The binder covers a patch of an ABM domain-containing protein from Pseudomonadota where helices, a loop and a strand bring together leucine, valine and phenylalanine side chains, with polar and charged groups alongside. The binder is a nanobody, which reaches this surface with its three variable loops, CDR1, CDR2 and CDR3.

Target sequence: MVYLQITLKVTNANRAVAAGVYEKYKAPFLNTIAGAKSKELLVRNEDVQVLHGFDSEANANAYLQSELFTADVVGGLKPLLDAVPDVRIYQVA

Starting nanobody: QVQLVESGGGVVQPGRSLRLSCAASGFKLALELMGWYRQAPGKQRELVASIDGFLSRTNYADSVKGRFTISRDNSKNTMYLQMNSLKPEDTAVYYCAKFENFRSTEPDYWGQGTQVTVSS

Here is the predicted structure of the unmutated complex.
Amino acid sequence: MVYLQITLKVTNANRAVAAGVYEKYKAPFLNTIAGAKSKELLVRNEDVQVLHGFDSEANANAYLQSELFTADVVGGLKPLLDAVPDVRIYQVA
Amino acid sequence: QVQLVESGGGVVQPGRSLRLSCAASGFKLALELMGWYRQAPGKQRELVASIDGFLSRTNYADSVKGRFTISRDNSKNTMYLQMNSLKPEDTAVYYCAKFENFRSTEPDYWGQGTQVTVSS
């Protein structure tokens, strides 16, 4: 089990649109991406994070190269971002 | 209008270094998938190095791994290729390139190219 964390600095004005991108692609992620186990949107005042659960690091990395991510998710998020996202993969101890 | 302008090419001796620059205009390169390609005479263009701006991840052709480093300066909207330990086989026209997305097997936008010649 691993977690892929993508942390985004999104202005308050863009948070609803960012949440919309998350909602639009949640079901496609869970239904079509190999090894996808969970997807959560975490929020705080300073940033937002999409937390992805995967069965393996290999499948998390494969998702990051998939069309769903590179074209659809990234395409929707790029207009909303002023800073480079923080992308990390953690193994569950 | 997307424009990519390479510079920094030249003639150098084997074992020396060069740094190529790619000045981008018409878009912000910070979040984009960008690459350096090269084309030797009579050969097809080949990927040398790429940077996924969104993920902050780089990739290198095996022939240049450990010798070349791709980087960027987002405040200058410029991508770089540091080429160390140059060999005669690195002689080529080097192109800066931009992909629309990862699914493209080839870049969608190209610069004019800059010549690198490594000869004794």
């Amino acid at each position: 089990m691993v977690y892929l964390q993508i942390t985004l600095k999104v202005t308050n004005a863009n948070r609803a649109v960012a949440a919309g991108v998350y909602e639009k692609y949640k079901a496609p992620f869970l239904n079509t991406i190999a090894g996808a186990k969970s997807k959560e949107l975490l929020v705080r005042n300073e940033d937002v994070q999409v937390l992805h659960g995967f069965d393996s690091e290999a499948n998390a990395n494969a998702y990051l190269q998939s069309e769903l991510f590179t074209a659809d998710v990234v395409g929707g998020l790029k207009p909303l971002l002023d800073a480079v996202p923080d992308v990390r993969i953690y193994q569950v101890a | 209008q997307v424009q990519l302008v390479e510079s920094g090419g030249g003639v150098v001796q084997p074992g020396r270094s060069l740094r190529l620059s790619c000045a981008a205009s018409g878009f912000k390169l910070a979040l984009e998938l960008m690459g350096w390609y090269r084309q030797a005479p009579g050969k097809q263009r080949e990927l040398v190095a790429s940077i996924d701006g969104f993920l902050s991840r780089t990739n290198y052709a095996d022939s240049v791994k450990g010798r070349f480093t791709i980087s960027r300066d987002n405040s200058k909207n410029t991508m770089y290729l540091q080429m160390n330990s140059l060999k005669p086989e690195d002689t080529a026209v080097y192109y800066c390139a931009k992909f629309e997305n990862f699914r493209s097997t080839e870049p969608d936008y190209w610069g004019q190219g800059t010549q690198v010649t490594v000869s004794s």

All structures and binding effects here, however plausible, are computed rather than measured. Numbering is sequential along each chain and follows no antibody scheme. Each candidate is built on and compared with the baseline, the best design so far.

## Candidate 1

The binder's L31, in CDR1, rests against target K78, L81 and V84, while its L55, in CDR2, meets target L64, F69 and V87. What does L31W+L55H do?

Prediction: Computed binding goes down sharply, and no reliable complex emerges. Tryptophan may be too bulky, or histidine too polar for its hydrophobic neighbours, but the two effects cannot be separated.

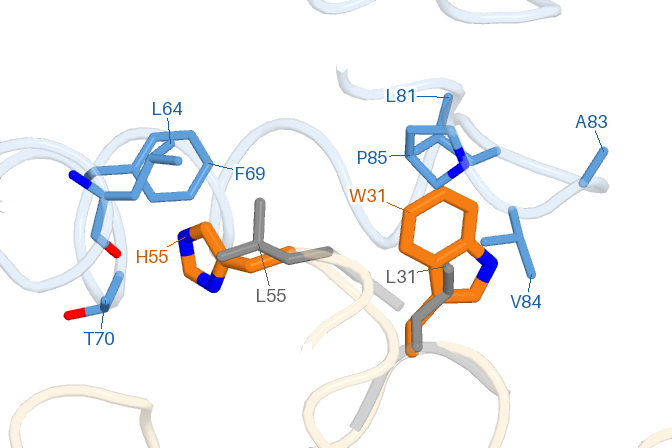
L31W+L55H laid onto the baseline pose, with old side chains gray, new ones orange and target residues, including L64, F69, L81 and V84, blue. Throughout, dashed lines are the polar contacts of just the one model drawn; the text goes by what most predictions agree on, which may be fewer bonds.

## Candidate 2

Binder G53 in CDR2 grazes target V84, and binder R103 in CDR3 forms a salt bridge with target E67. How does G53Y+R103G fare?

Prediction: Modelled binding goes far down, leaving the nanobody's placement uncertain. A ring may not fit where glycine sits, and glycine at 103 gives up the charge pair and could loosen CDR3.

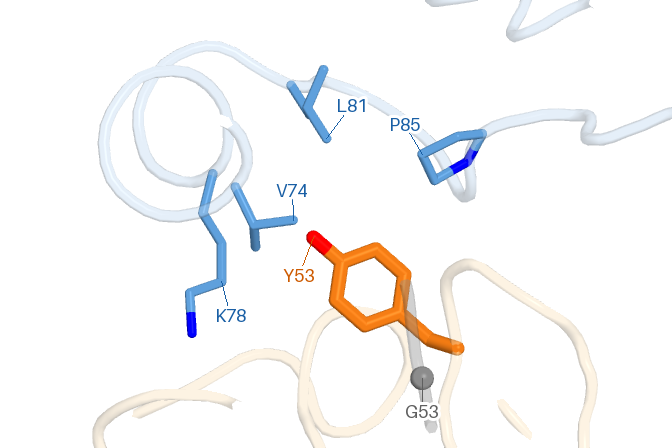
G53Y beside target V74, K78, L81 and P85.

## Candidate 3

The binder's R57, in CDR2, hydrogen-bonds to target N61. What follows from R57S?

Prediction: This mutation alone sends computed binding steeply down, with no dependable pose. Serine can form hydrogen bonds too, but is probably too short to reach the same partner.

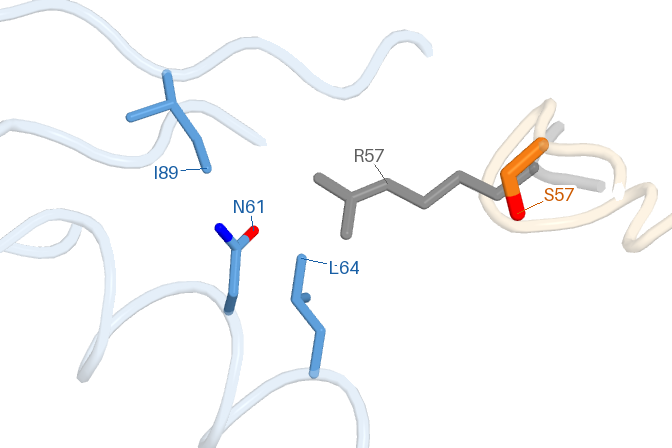
R57S near target N61, L64 and I89.

## Candidate 4

Binder L31 lies against target K78, L81 and V84, and S56 in CDR2 just brushes that valine. What is the effect of L31V+S56A?

Prediction: Expected binding goes down heavily, and the complex cannot be modelled with confidence. Valine may fall short of leucine's contacts, or the lost serine hydroxyl may help shape CDR2.

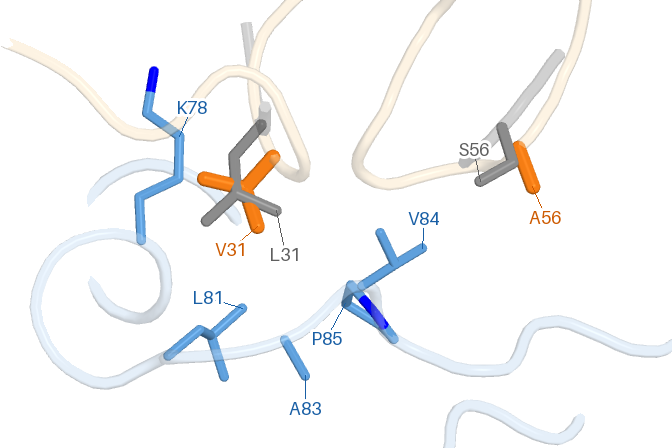
L31V+S56A with target K78, L81 and V84.

## Candidate 5

F54 in CDR2 nestles among target F69, V74, L77, L81 and P85, sharing L81 with binder L31. What happens with L31W+F54L?

Prediction: Computed binding goes a long way down, without a trustworthy pose. Leucine may underfill the space the ring occupies, though tryptophan at 31, also present in candidate 1, could be responsible.

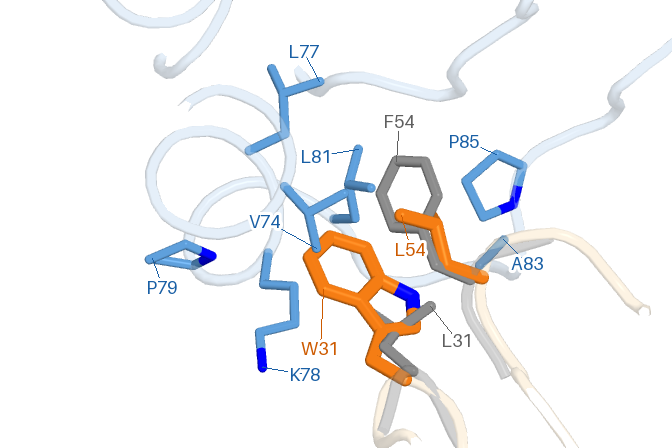
L31W+F54L laid onto the baseline pose, near target V74, L77, K78 and L81.

## Candidate 6

Binder L55 sits against target L64, F69 and V87. Does moving its branch point, through L55I, matter?

Prediction: Computed binding goes up, and L55I joins the baseline. Isoleucine meets the same target residues, so the contacts alone do not explain the gain. Its shape may fit more snugly or steady the loop.

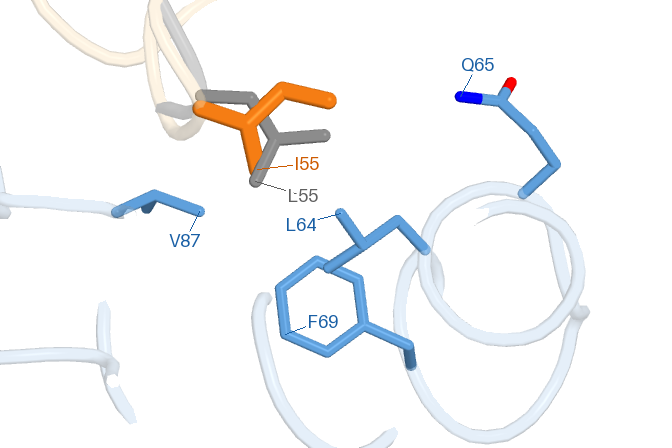
L55I among target L64, Q65, F69 and V87.

## Candidate 7

L33 in CDR1 has no lasting contact with the target, whereas binder I55 touches target L64, F69 and V87. How does L33R+I55L compare?

Prediction: Predicted binding goes down markedly, and no clear pose forms. This is the starting nanobody plus L33R, so arginine probably adds to the cost of losing isoleucine, perhaps by disturbing the binder's own loops.

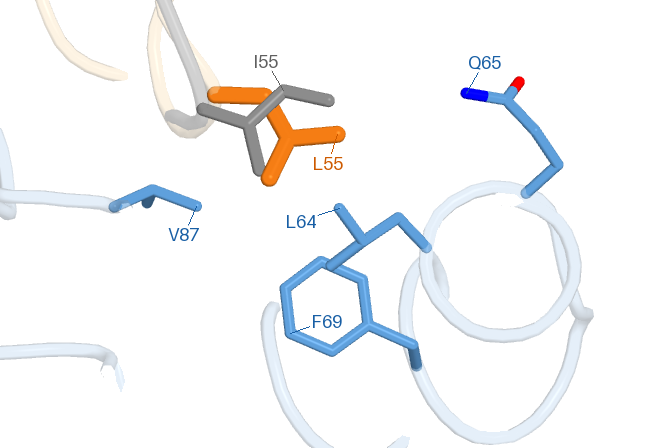
I55L with target L64, Q65, F69 and V87.

## Candidate 8

In the baseline's CDR3, F102 leans on target T70 and V74, while R103 contacts target A71 and pairs its charge with E67. What comes of F102N+R103S?

Prediction: Computed binding goes up strongly, and both mutations are kept. N102 retains target V74 and hydrogen-bonds to K78, while S103 settles against target T70 and A71. Smaller polar side chains seem to suit this helical surface despite the lost salt bridge, though neither mutation can be credited alone.

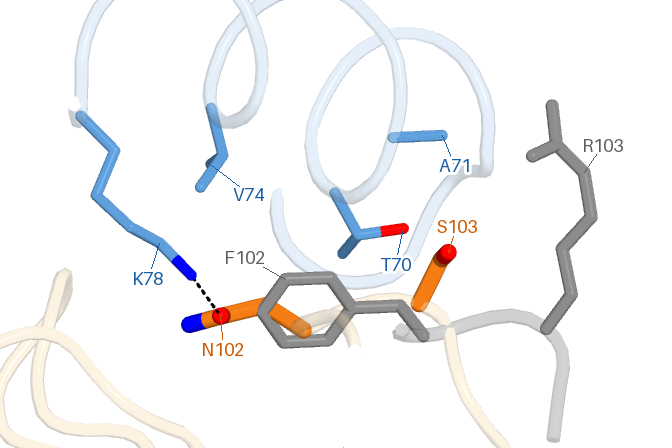
F102N+R103S near target T70, A71, V74 and K78, with the old binder laid onto the new pose.

## Candidate 9

A30 in CDR1 only skims target V84, and N101 in CDR3 has no consistent target partner. What does A30F+N101S change?

Prediction: Modelled binding goes up, and the pair enters the baseline. F30 spreads over target D82, A83 and V84, while binder L31 gives up V84. S101 lightly brushes target T70 and A71. The ring's coverage of the target loop is a plausible reason, but it is not tested separately.

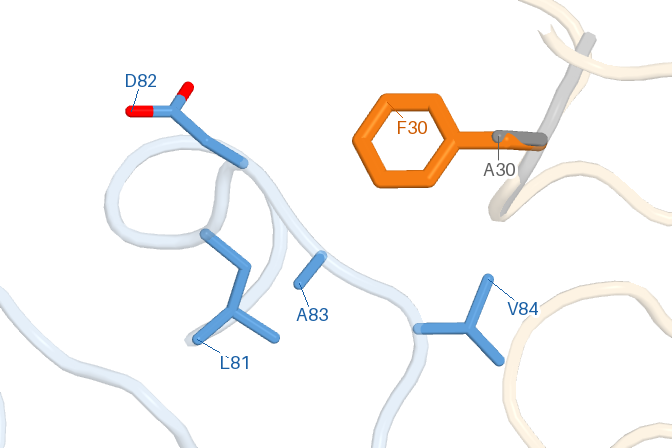
A30F beside target L81, D82, A83 and V84.

## Candidate 10

Binder L31 now contacts target K78 and L81, and binder G53 still grazes target V84. Where does L31I+G53D lead?

Prediction: Computed binding goes down sharply. I31 keeps leucine's partners and D53 skims target V84 and P85, but binder I55 loses target L64 and V87. A charge beside this nonpolar surface may displace CDR2, although isoleucine at 31 could contribute.

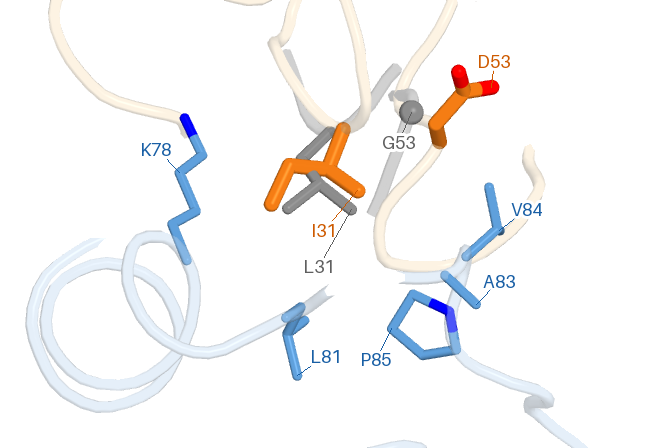
L31I+G53D near target K78, L81, V84 and P85.

## Candidate 11

Binder I55 meets target L64, F69 and V87, and binder S103 meets target T70 and A71. What results from I55Q+S103L?

Prediction: Expected binding goes far down, with no reliable arrangement of the chains. Glutamine may bury an unpaired amide among hydrophobic groups, and leucine may crowd the helix.

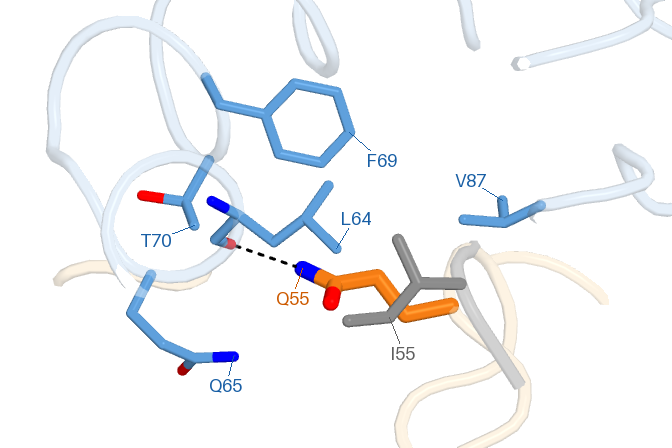
I55Q among target L64, F69, T70 and V87.

## Candidate 12

Binder I55 adjoins target L64, F69 and V87, while binder N102 touches target V74 and hydrogen-bonds to K78. How does I55L+N102Y perform?

Prediction: Computed binding goes down by a wide margin. L55 keeps the same partners, but Y102 trades asparagine's contacts for target T70. Binder S103 loses target T70 and A71, and binder F30 loses target V84. Tyrosine may shift CDR3, compounding the return to the less favored leucine.

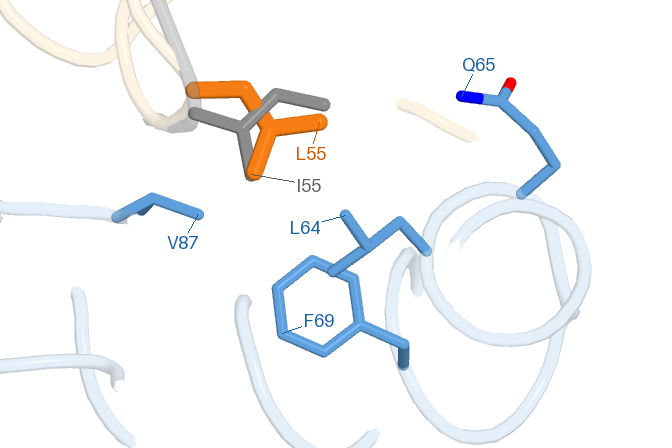
I55L beside target L64, Q65, F69 and V87.

## Candidate 13

The binder's S103 rests on target T70 and A71. What does S103P do?

Prediction: Proline takes modelled binding steeply down. It only brushes target Q65 and T70, and binder N102 loses both target V74 and the hydrogen bond to K78. The constrained backbone probably bends CDR3 out of position.

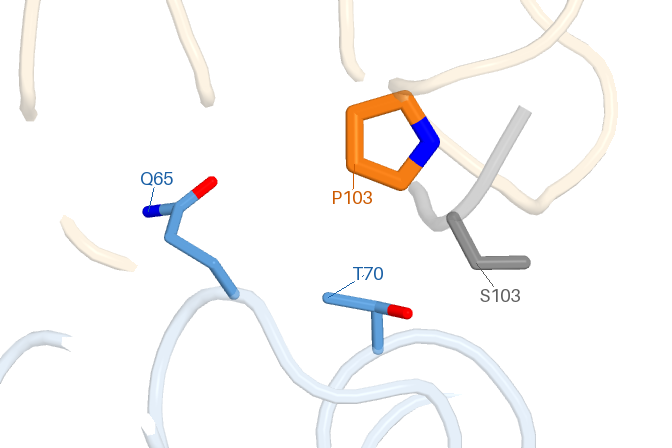
S103P near target Q65 and T70, with the old binder laid onto the new pose.

## Candidate 14

What if the same serine, against target T70 and A71, becomes a longer polar residue through S103Q?

Prediction: Computed binding goes down greatly. Q103 still touches both target residues, so the contacts offer no explanation. The site may simply favor a small side chain.

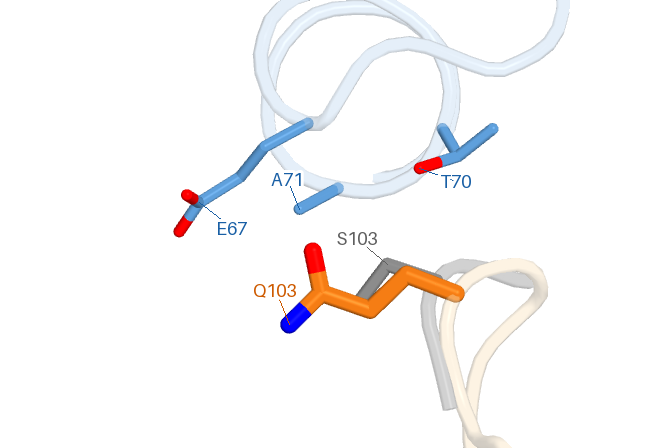
S103Q with target E67, T70 and A71.

## Candidate 15

Binder L31 touches target K78 and L81, and binder R57 hydrogen-bonds to target N61. What is expected of L31V+R57L?

Prediction: Predicted binding goes down heavily. V31 keeps only target K78, and L57 loses the hydrogen bond and merely grazes target Q65. Binder F30 gains contact with target L81, and binder E32 presses against target K78, but these apparently cannot offset the lost reach.

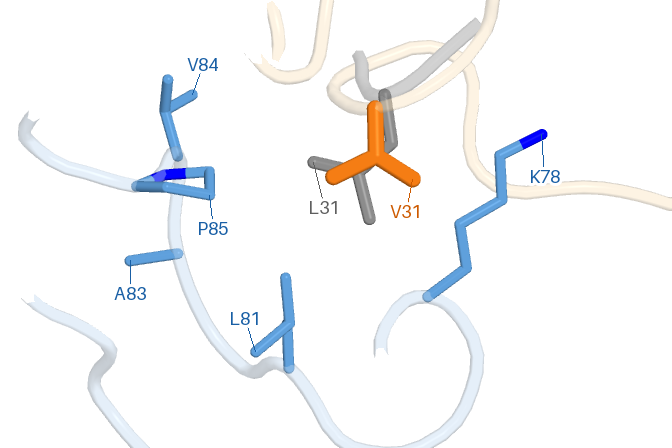
L31V near target K78, L81 and V84.

## Candidate 16

Binder L31 and N102 both engage target K78, with L31 also on target L81 and N102 on target V74. How does L31Y+N102T turn out?

Prediction: Computed binding goes far down, and the pose is unresolved. Tyrosine may be too large at 31, or threonine too short to keep the hydrogen bond.

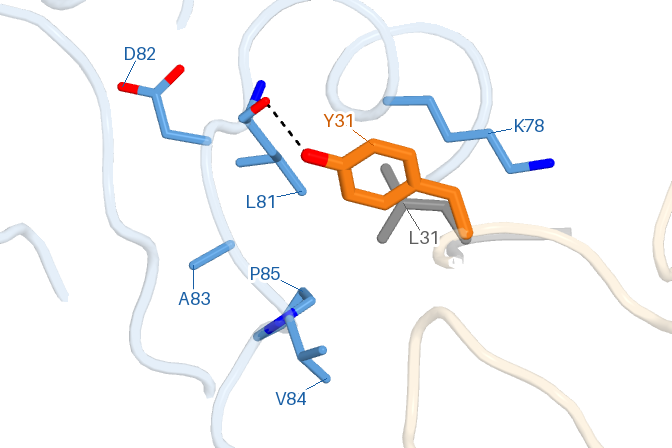
L31Y beside target K78, L81, D82 and V84.

## Candidate 17

Binder N102 contacts target V74 and hydrogen-bonds to K78. What is the effect of N102H?

Prediction: Computed binding stays about level, and the baseline keeps asparagine. H102 lies against target T70, V74 and K78 without the hydrogen bond, and binder F54 gains contact with K78. Broader packing may compensate for the lost polar interaction.

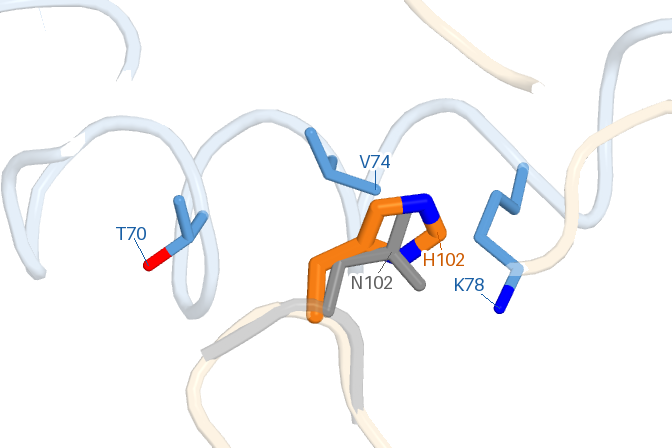
N102H with target T70, V74 and K78.

## Candidate 18

Binder L31 rests on target K78 and L81, and binder R57 reaches target N61. What happens when both become aromatic in L31F+R57Y?

Prediction: Modelled binding goes down sharply, and no convincing complex forms. A rigid ring may fit poorly at 31, and tyrosine may not reproduce arginine's hydrogen bond.

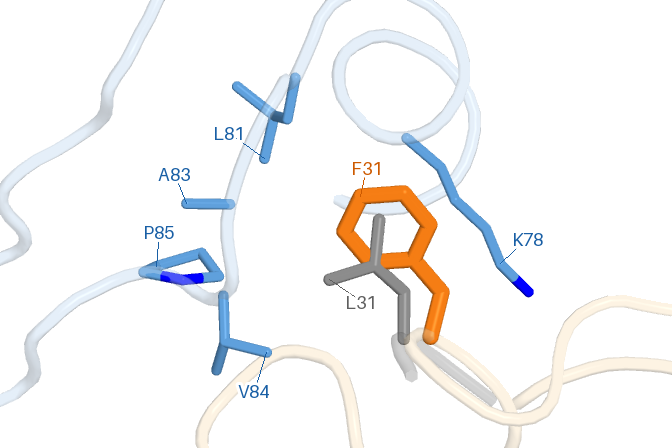
L31F near target K78, L81, V84 and P85.

## What the target wants

The best design overall is candidate 9, carrying A30F+L55I+N101S+F102N+R103S. Its computed binding is far above that of the start, and its interface is modelled with confidence.

Final nanobody: QVQLVESGGGVVQPGRSLRLSCAASGFKLFLELMGWYRQAPGKQRELVASIDGFISRTNYADSVKGRFTISRDNSKNTMYLQMNSLKPEDTAVYYCAKFESNSSTEPDYWGQGTQVTVSS

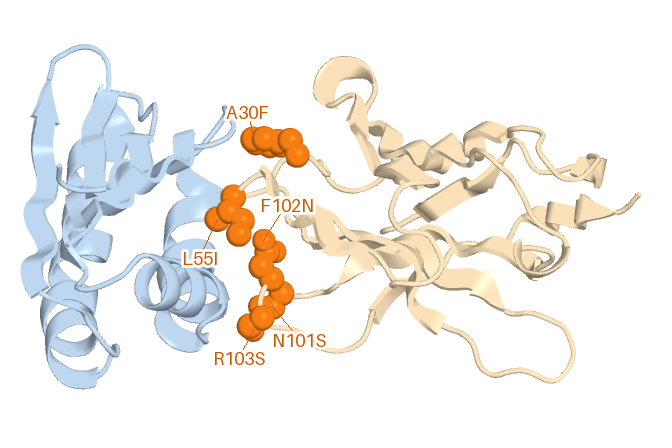
The whole final complex, with the target pale blue, the binder pale orange and side chains that differ from the start as orange spheres.

The predictions favor a hydrophobic centre in CDR2, with F54 among target F69, V74, L77, L81 and P85, and isoleucine rather than leucine at 55 against target L64, F69 and V87. Beside it, the long binder R57 supplies a hydrogen bond to target N61.

In CDR1, the favored design lays F30 over target D82 to V84, keeps L31 on target K78 and L81, and forms a salt bridge from E32 to that lysine. In CDR3, the predictions favor asparagine or histidine at 102, facing target V74 and K78, and a small serine at 103 against target T70 and A71.

They argue against serine at binder position 57 and proline or glutamine at 103. Less directly, since the evidence comes from paired mutations, they also discourage replacing L31 or F54, enlarging G53, putting a polar group at 55 or placing arginine at 33.